# Mutating a minibinder against a TetR family regulator domain

The target was a TetR family transcriptional regulator C-terminal domain-containing protein from Streptosporangiaceae.

Target sequence: MATHSAERGRTTRQRLLDGLAAELTARPGIGEGVDWLLGELSRYSGADPASLLVLEMFLASTRLPELRERLGVQIGGFRAVVASWLTARGYRGDAEAAAALLAASLDGIVLHRVLDPGLDPAAQAGPLRAMFAAGQTAPGPASGPRTRTRRTEA

Starting binder sequence: MFALLLYLREEYGIEPENRRVREKVEAFNRKMRELLDSDPEEFERSFPDALKEFLEEIAEVRAEEAD

This is the structural model for those sequences.
Amino acid sequence: MATHSAERGRTTRQRLLDGLAAELTARPGIGEGVDWLLGELSRYSGADPASLLVLEMFLASTRLPELRERLGVQIGGFRAVVASWLTARGYRGDAEAAAALLAASLDGIVLHRVLDPGLDPAAQAGPLRAMFAAGQTAPGPASGPRTRTRRTEA
Amino acid sequence: MFALLLYLREEYGIEPENRRVREKVEAFNRKMRELLDSDPEEFERSFPDALKEFLEEIAEVRAEEAD
Repeated sequence: MATHSAERGRTTRQRLLDGLAAELTARPGIGEGVDWLLGELSRYSGADPASLLVLEMFLASTRLPELRERLGVQIGGFRAVVASWLTARGYRGDAEAAAALLAASLDGIVLHRVLDPGLDPAAQAGPLRAMFAAGQTAPGPASGPRTRTRRTEA
Repeated sequence: MFALLLYLREEYGIEPENRRVREKVEAFNRKMRELLDSDPEEFERSFPDALKEFLEEIAEVRAEEAD
């Protein structure tokens, strides 16, 4: 049985980023990955304790350089995983800019839910998927099977 | 923000459906908010260490549950 000795030098952060990459890769395409991200986001009302903790961390980071650096590392890791995933799925544009835009969009939805609990993250799926459609090599002739894989799950 | 929420969930189990951890996060948030209200300079000095200690406590609880 192989040990986890190769993982003794890895941070738990790296294992988490590997898990994020695996979840996104398990989806057939970019649209399904966007749907998964929105589904995960839907678990947070914005007024829940975790969301409030993150808001406090952001506020504190504006005045605490060490905290700011630590949070930046986590955010940067997330964006890097998303950018790599987009590239692997055939996104031909600037994948780093697209990942930053997607991350910012998800952040904005959570933030707006603090003030507007009725804001439904799933309602944003169409616009978000459309933002990335032009950057992906579209399968023009085989568009029919698209309906068979349009299943969405929160 | 959302990236940090995913990080907290995956690393520490901090998410809405985890009631045990949720209650601990609520208590931590309340303690820190009270400190900020009463002594903003002490909040600024102590929050990074307090957060680190809190997250380490949660990680220990999660590790025990994983076994």

All structures and changes in binding described here were computed, not measured.

1. M1R+L51F sharply reduced predicted target engagement relative to the starting design, the first running best. Binder M1 had rested against target V54, L55, F58 and V110, and binder L51 against target M57. The candidate could not be placed reliably on the target. A charge in that nonpolar site or extra bulk beside M57 may have been responsible.

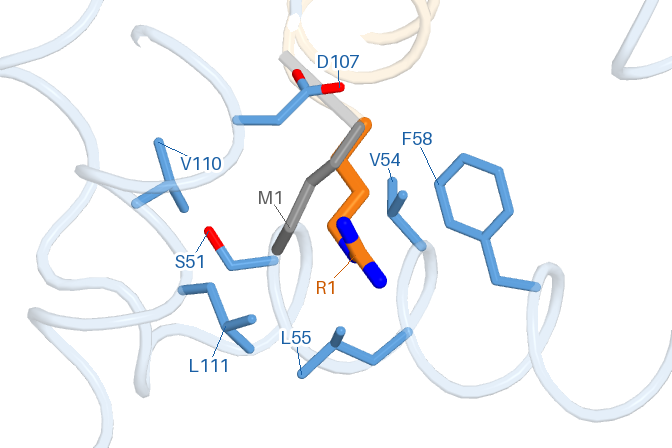
M1R with target V54, L55, F58, D107 and V110, showing the old side chain in gray, the new in orange and target residues in blue. Here and below, any dashes link polar atoms that lie close in one sampled model; only those that persist from model to model count as bonds in the text.

2. The F47Y form was predicted to bind better than the running best. In the binder's third helix, phenylalanine had touched target A60; tyrosine also reached L64 and L67, and binder E11 gained a hydrogen bond to target T12. Broader coverage of the nonpolar patch plausibly helped. This candidate became the running best.

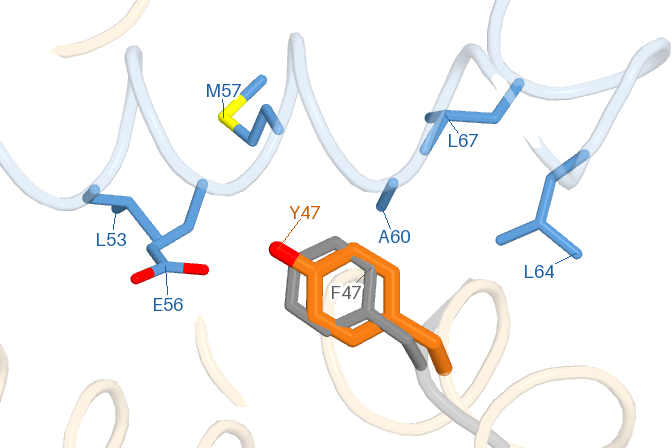
F47Y with target A60, L64 and L67.

3. For F2L+E44P, the prediction was weaker binding, and the running best stood. Leucine in the binder's first helix kept contact with target L41 and D107 but lost E40, Y44, F78 and L106. Proline only grazed target L64, which glutamate had lain against, and may have disturbed the third helix. This candidate could not separate the effects.

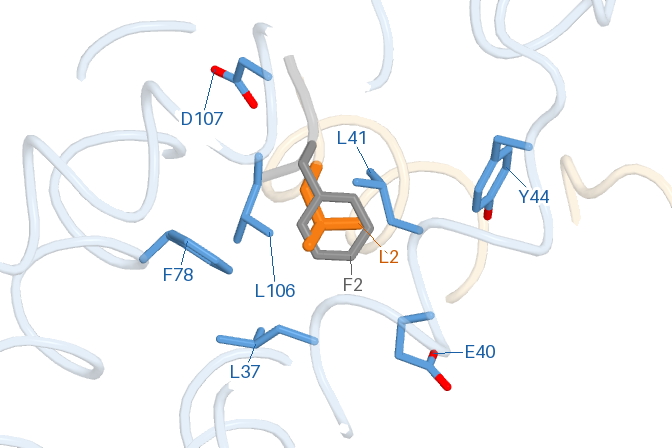
F2L with target L41, Y44, F78, L106 and D107.

4. After P16A+E26D, predicted affinity fell below the running best. Alanine in the binder's loop retained target Y44 and D48 but lost R43, while position 26 went from no stable contact to brushing target P49. Losing proline's rigidity, or introducing aspartate, a poorer helix former, may have contributed.

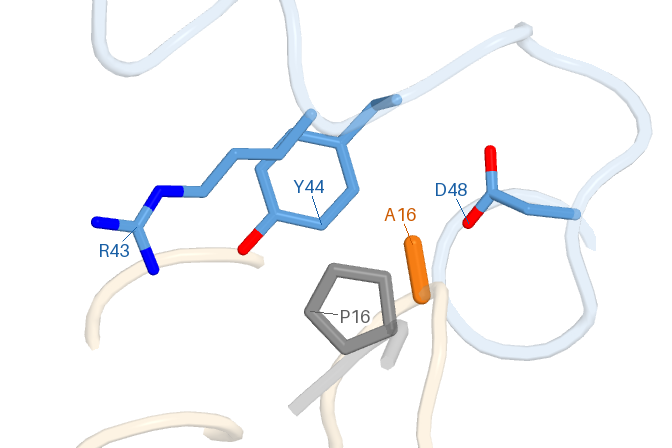
P16A with target R43, Y44 and D48.

5. Y7N+Y47I yielded a binder modelled to grip far less firmly than the running best. Asparagine kept target Q74 but lost L16. Isoleucine met target E56 and L59 instead of A60, L64 and L67, in a shifted pose. Removing both rings probably weakened the nonpolar support for the first and third helices.

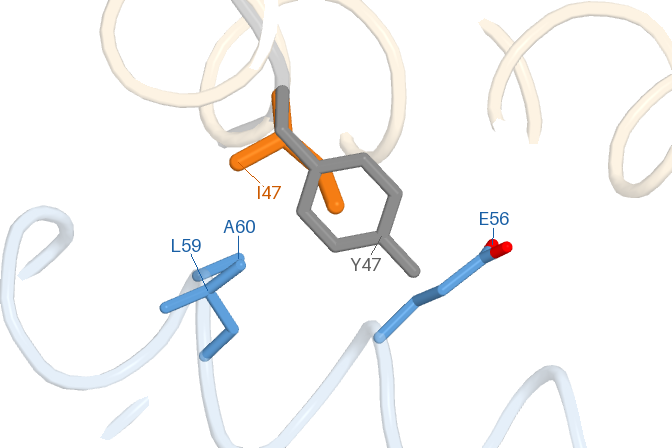
Y47I with target E56, L59 and A60, the old binder laid onto the new pose.

6. M1H+R22L appeared to hurt predicted binding relative to the running best. Histidine kept most of methionine's contacts, exchanging target S51 for F58, and leucine met target P49 as arginine had. The hydrogen bond from binder E11 to target T12 disappeared. A rigid, polar ring may have suited the first position less than flexible methionine.

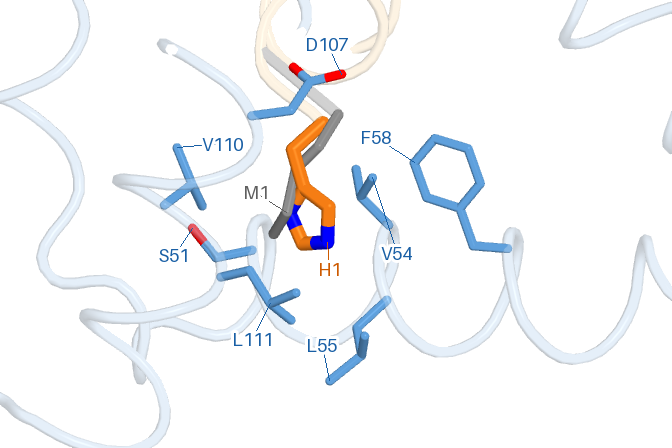
M1H with target S51, V54, L55, F58 and D107.

7. F2L+E11V improved predicted engagement and was adopted as the running best. Leucine retained target L41, L106 and the backbone hydrogen bond to D107, giving up E40, Y44 and F78. Valine stayed against target T12 without glutamate's hydrogen bond. The contacts did not explain the gain, but F2L's reappearance cast suspicion on E44P in candidate 3.

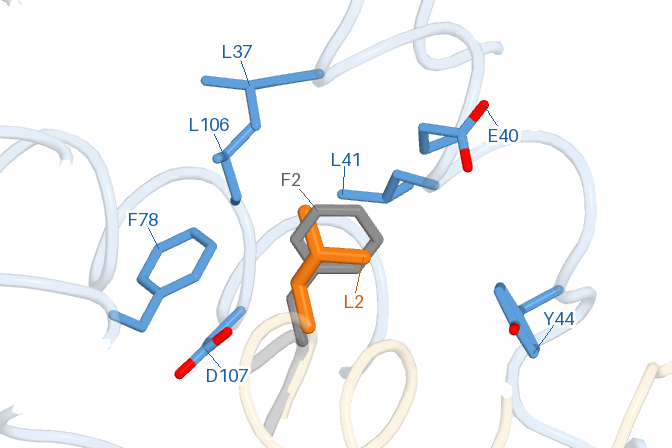
F2L with target L41, Y44, F78, L106 and D107.

8. The E44D+P48I form outperformed the running best in the prediction and replaced it. Aspartate preserved the salt bridge to target R63 and also nestled against that residue. Isoleucine extended proline's contact with target L64 to E66 and L67. Better nonpolar coverage and a more regular third helix were plausible causes, although neither mutation was isolated.

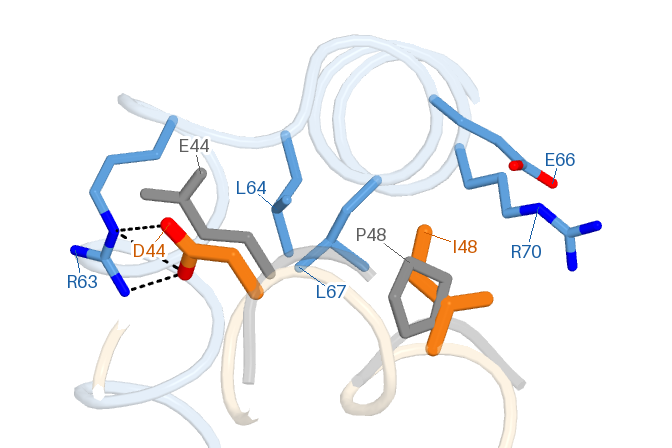
E44D+P48I with target R63, L64, E66 and L67.

9. For R22N+V25T, the computed verdict was little change, leaving the running best in place. In the binder's second helix, asparagine still met target P49, and threonine still met P49 and L53. Threonine's resemblance to valine in shape probably preserved the fit.

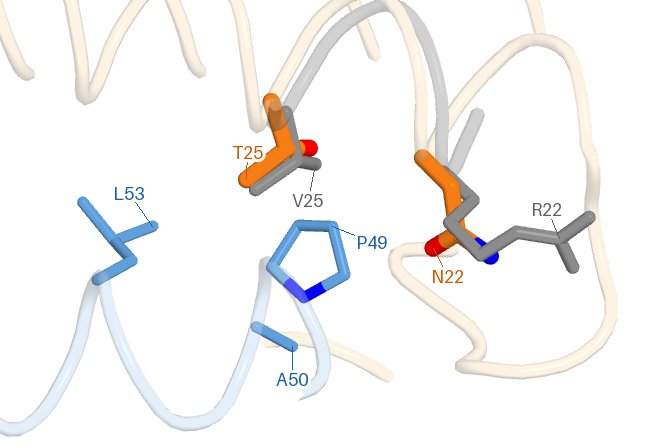
R22N+V25T with target P49, A50 and L53.

10. After the reversion L2F, the binder showed a predicted loss in affinity, so leucine stayed. Phenylalanine regained target E40, Y44, F78 and L106, but binder L8 lost target M57 and binder F43 lost target E56. This isolated leucine as the preferred residue in this background: the larger ring touched more, yet may have unsettled the rest of the interface.

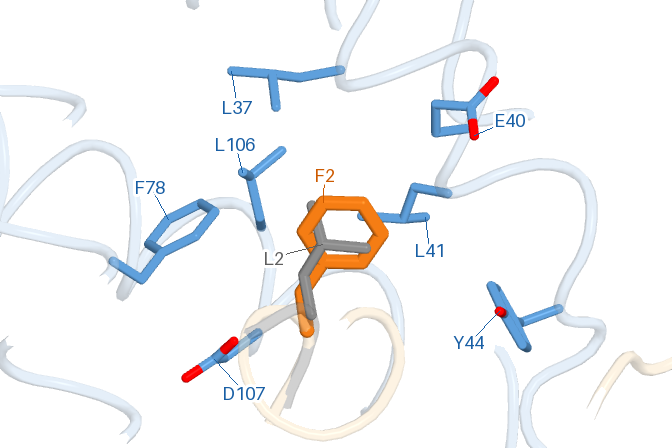
L2F with target E40, L41, Y44, F78 and L106.

11. Y7F+I14L gave a looser modelled grip than the running best. Phenylalanine kept tyrosine's contacts with target L16 and Q74, and leucine settled against target A50, which isoleucine had only skimmed. Binder P16 lost target R43, among other distant changes. The local contacts offered no clear explanation.

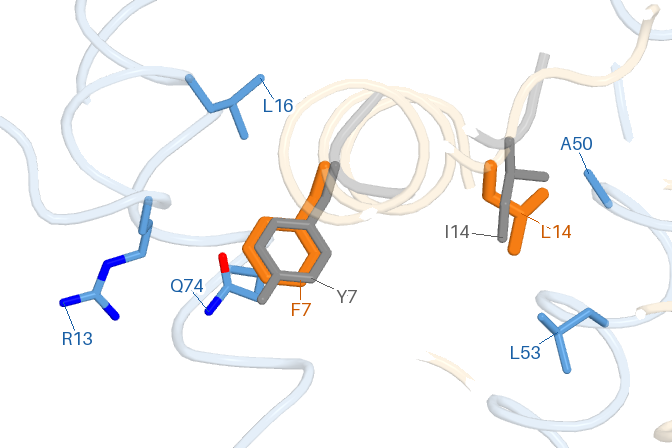
Y7F+I14L with target L16, A50 and Q74.

12. V25T alone seemed neutral for predicted binding and was not retained. Threonine again covered target P49 and L53 as valine had, suggesting that this site tolerated a hydroxyl on a small branched side chain.

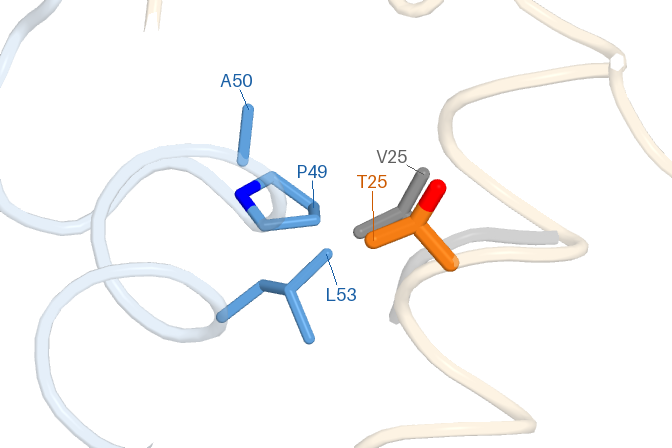
V25T with target P49 and L53.

13. L6F+Y7F reduced predicted engagement relative to the running best. Binder L6 had lightly touched target L16, E40 and F78; phenylalanine pressed against L20, W36, L37, E40 and F78. Position 7 kept its partners, but binder L8 lost target M57. Added bulk may have displaced the helix, although Y7F could also have been responsible.

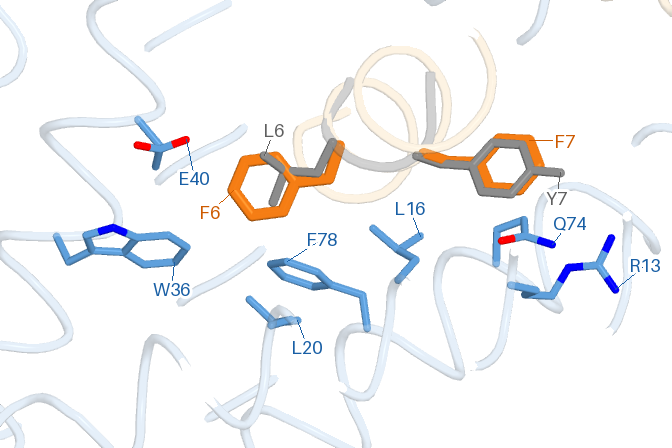
L6F+Y7F with target L16, L20, W36, Q74 and F78.

14. The K52E form was predicted to perform on a par with the running best and was not kept. Lysine had placed a like charge near target R70, whereas glutamate formed a salt bridge with it. Water may have screened this pairing enough to make either charge unimportant.

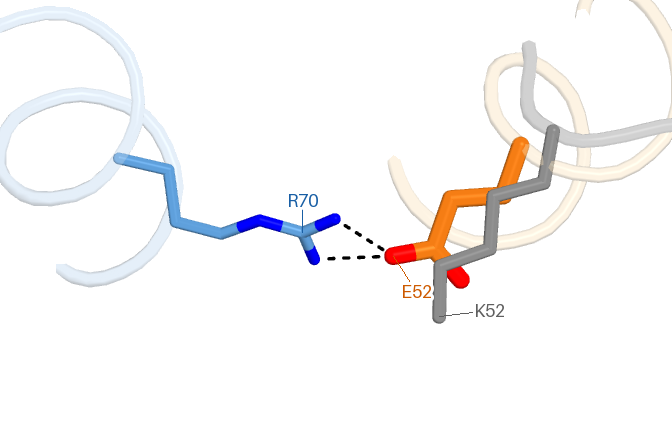
K52E with target R70.

15. For L6F+I14L, the prediction was much weaker binding than the running best. Phenylalanine again reached target L20 and W36, and leucine met target A50, but binder N29 lost its hydrogen bond to the backbone of target P49. Every pairing of L6F, Y7F and I14L had now lost ground, without isolating a culprit.

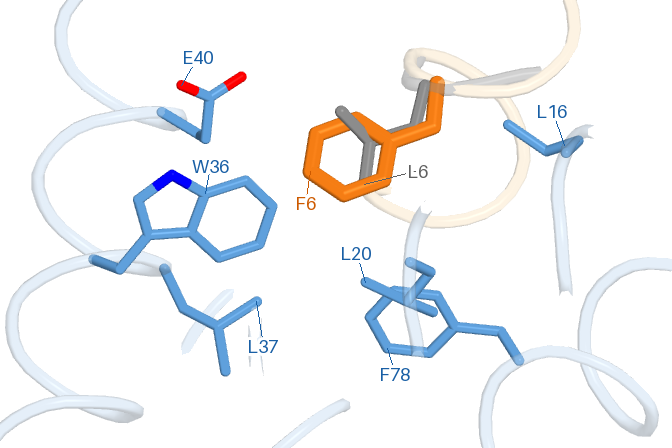
L6F with target L20, W36, E40 and F78.

16. After R22N alone, predicted affinity matched the running best, which was kept. Asparagine touched target P49 just as arginine had, suggesting that neither length nor positive charge was needed there.

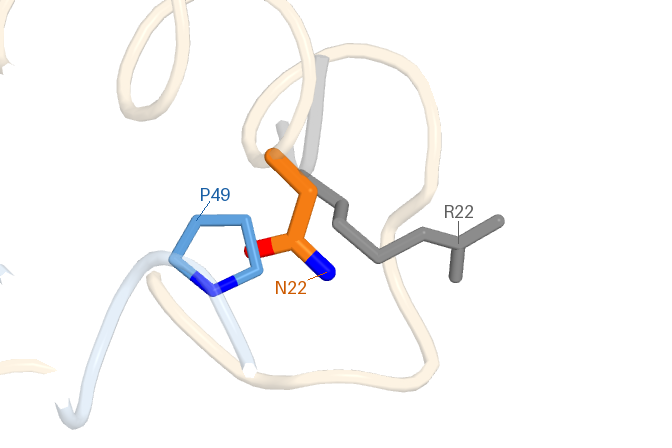
R22N with target P49.

17. D44F yielded a binder expected to hold the target less firmly than the running best. Phenylalanine still lay against target R63 and L64 but could not form aspartate's salt bridge to R63. That charge pairing probably mattered more than added nonpolar surface.

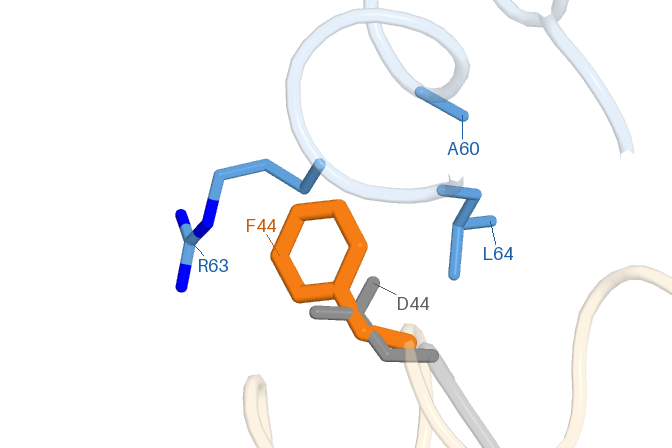
D44F with target R63 and L64.

18. L2I+R22F appeared to leave predicted binding unchanged and was not adopted. Isoleucine added target F78 and L106 to leucine's contacts, while phenylalanine spread from target P49 to D48 and A50. Binder M1 lost target F58, so gains and losses may have offset each other.

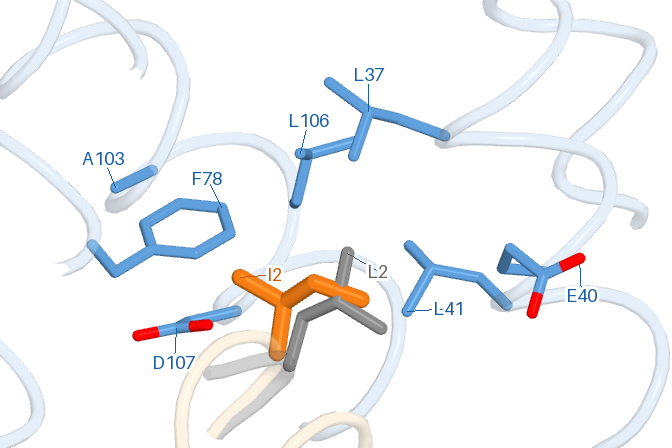
L2I with target L41, F78, L106 and D107.

19. E17I+N29T greatly reduced predicted engagement relative to the running best. Isoleucine abolished the binder loop's salt bridge to target R43 and found no lasting partner. Threonine kept target L53 and reached E56 but lost asparagine's hydrogen bond to the P49 backbone. Either missing polar link could have contributed.

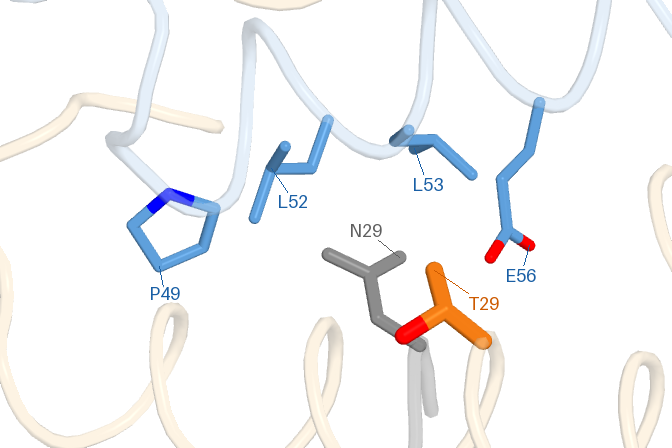
N29T with target P49, L53 and E56.

The overall best was candidate 8, carrying F2L+E11V+E44D+F47Y+P48I, and it was predicted to bind far better than the starting design.

Final binder sequence: MLALLLYLREVYGIEPENRRVREKVEAFNRKMRELLDSDPEEFDRSYIDALKEFLEEIAEVRAEEAD

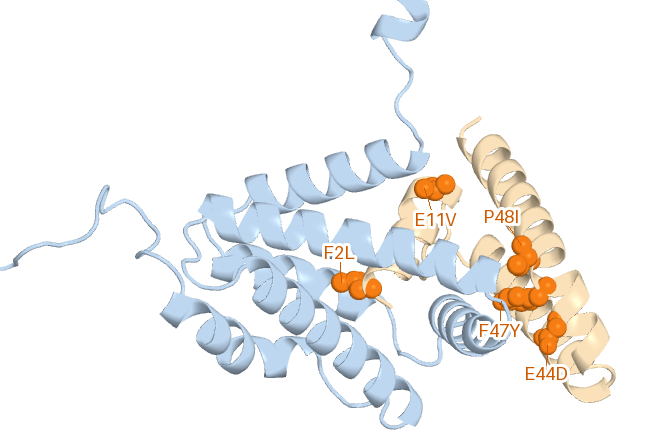
The final complex, with the target in pale blue, the binder in pale orange and side chains differing from the start as orange spheres.

The predictions favored a nonpolar start to the binder, with M1 against target V54, L55, F58 and V110, and the backbones of positions 1 and 2 hydrogen-bonded to target D107. Position 2 did better with leucine than phenylalanine. Binder A3, L4 and L5, never varied, covered neighboring nonpolar surface, and Y7 lay against target L16 and Q74. In the third helix, the favored arrangement was tyrosine at 47 and isoleucine at 48 over target L64 and L67, with an acidic residue at 44 facing target R63.

The predictions also favored keeping binder E17 paired with target R43 and binder N29 bonded to the target P49 backbone, although these were changed only together. Binder positions 22, 25 and 52 tolerated the substitutions tried. Phenylalanine at 2 or 44 was disfavored on its own; arginine or histidine at 1, phenylalanine at 6 or 7, leucine at 14 and proline at 44 were suspect from paired mutations only. Additional contacts did not reliably improve predicted binding, particularly where bulk was added to the first helix.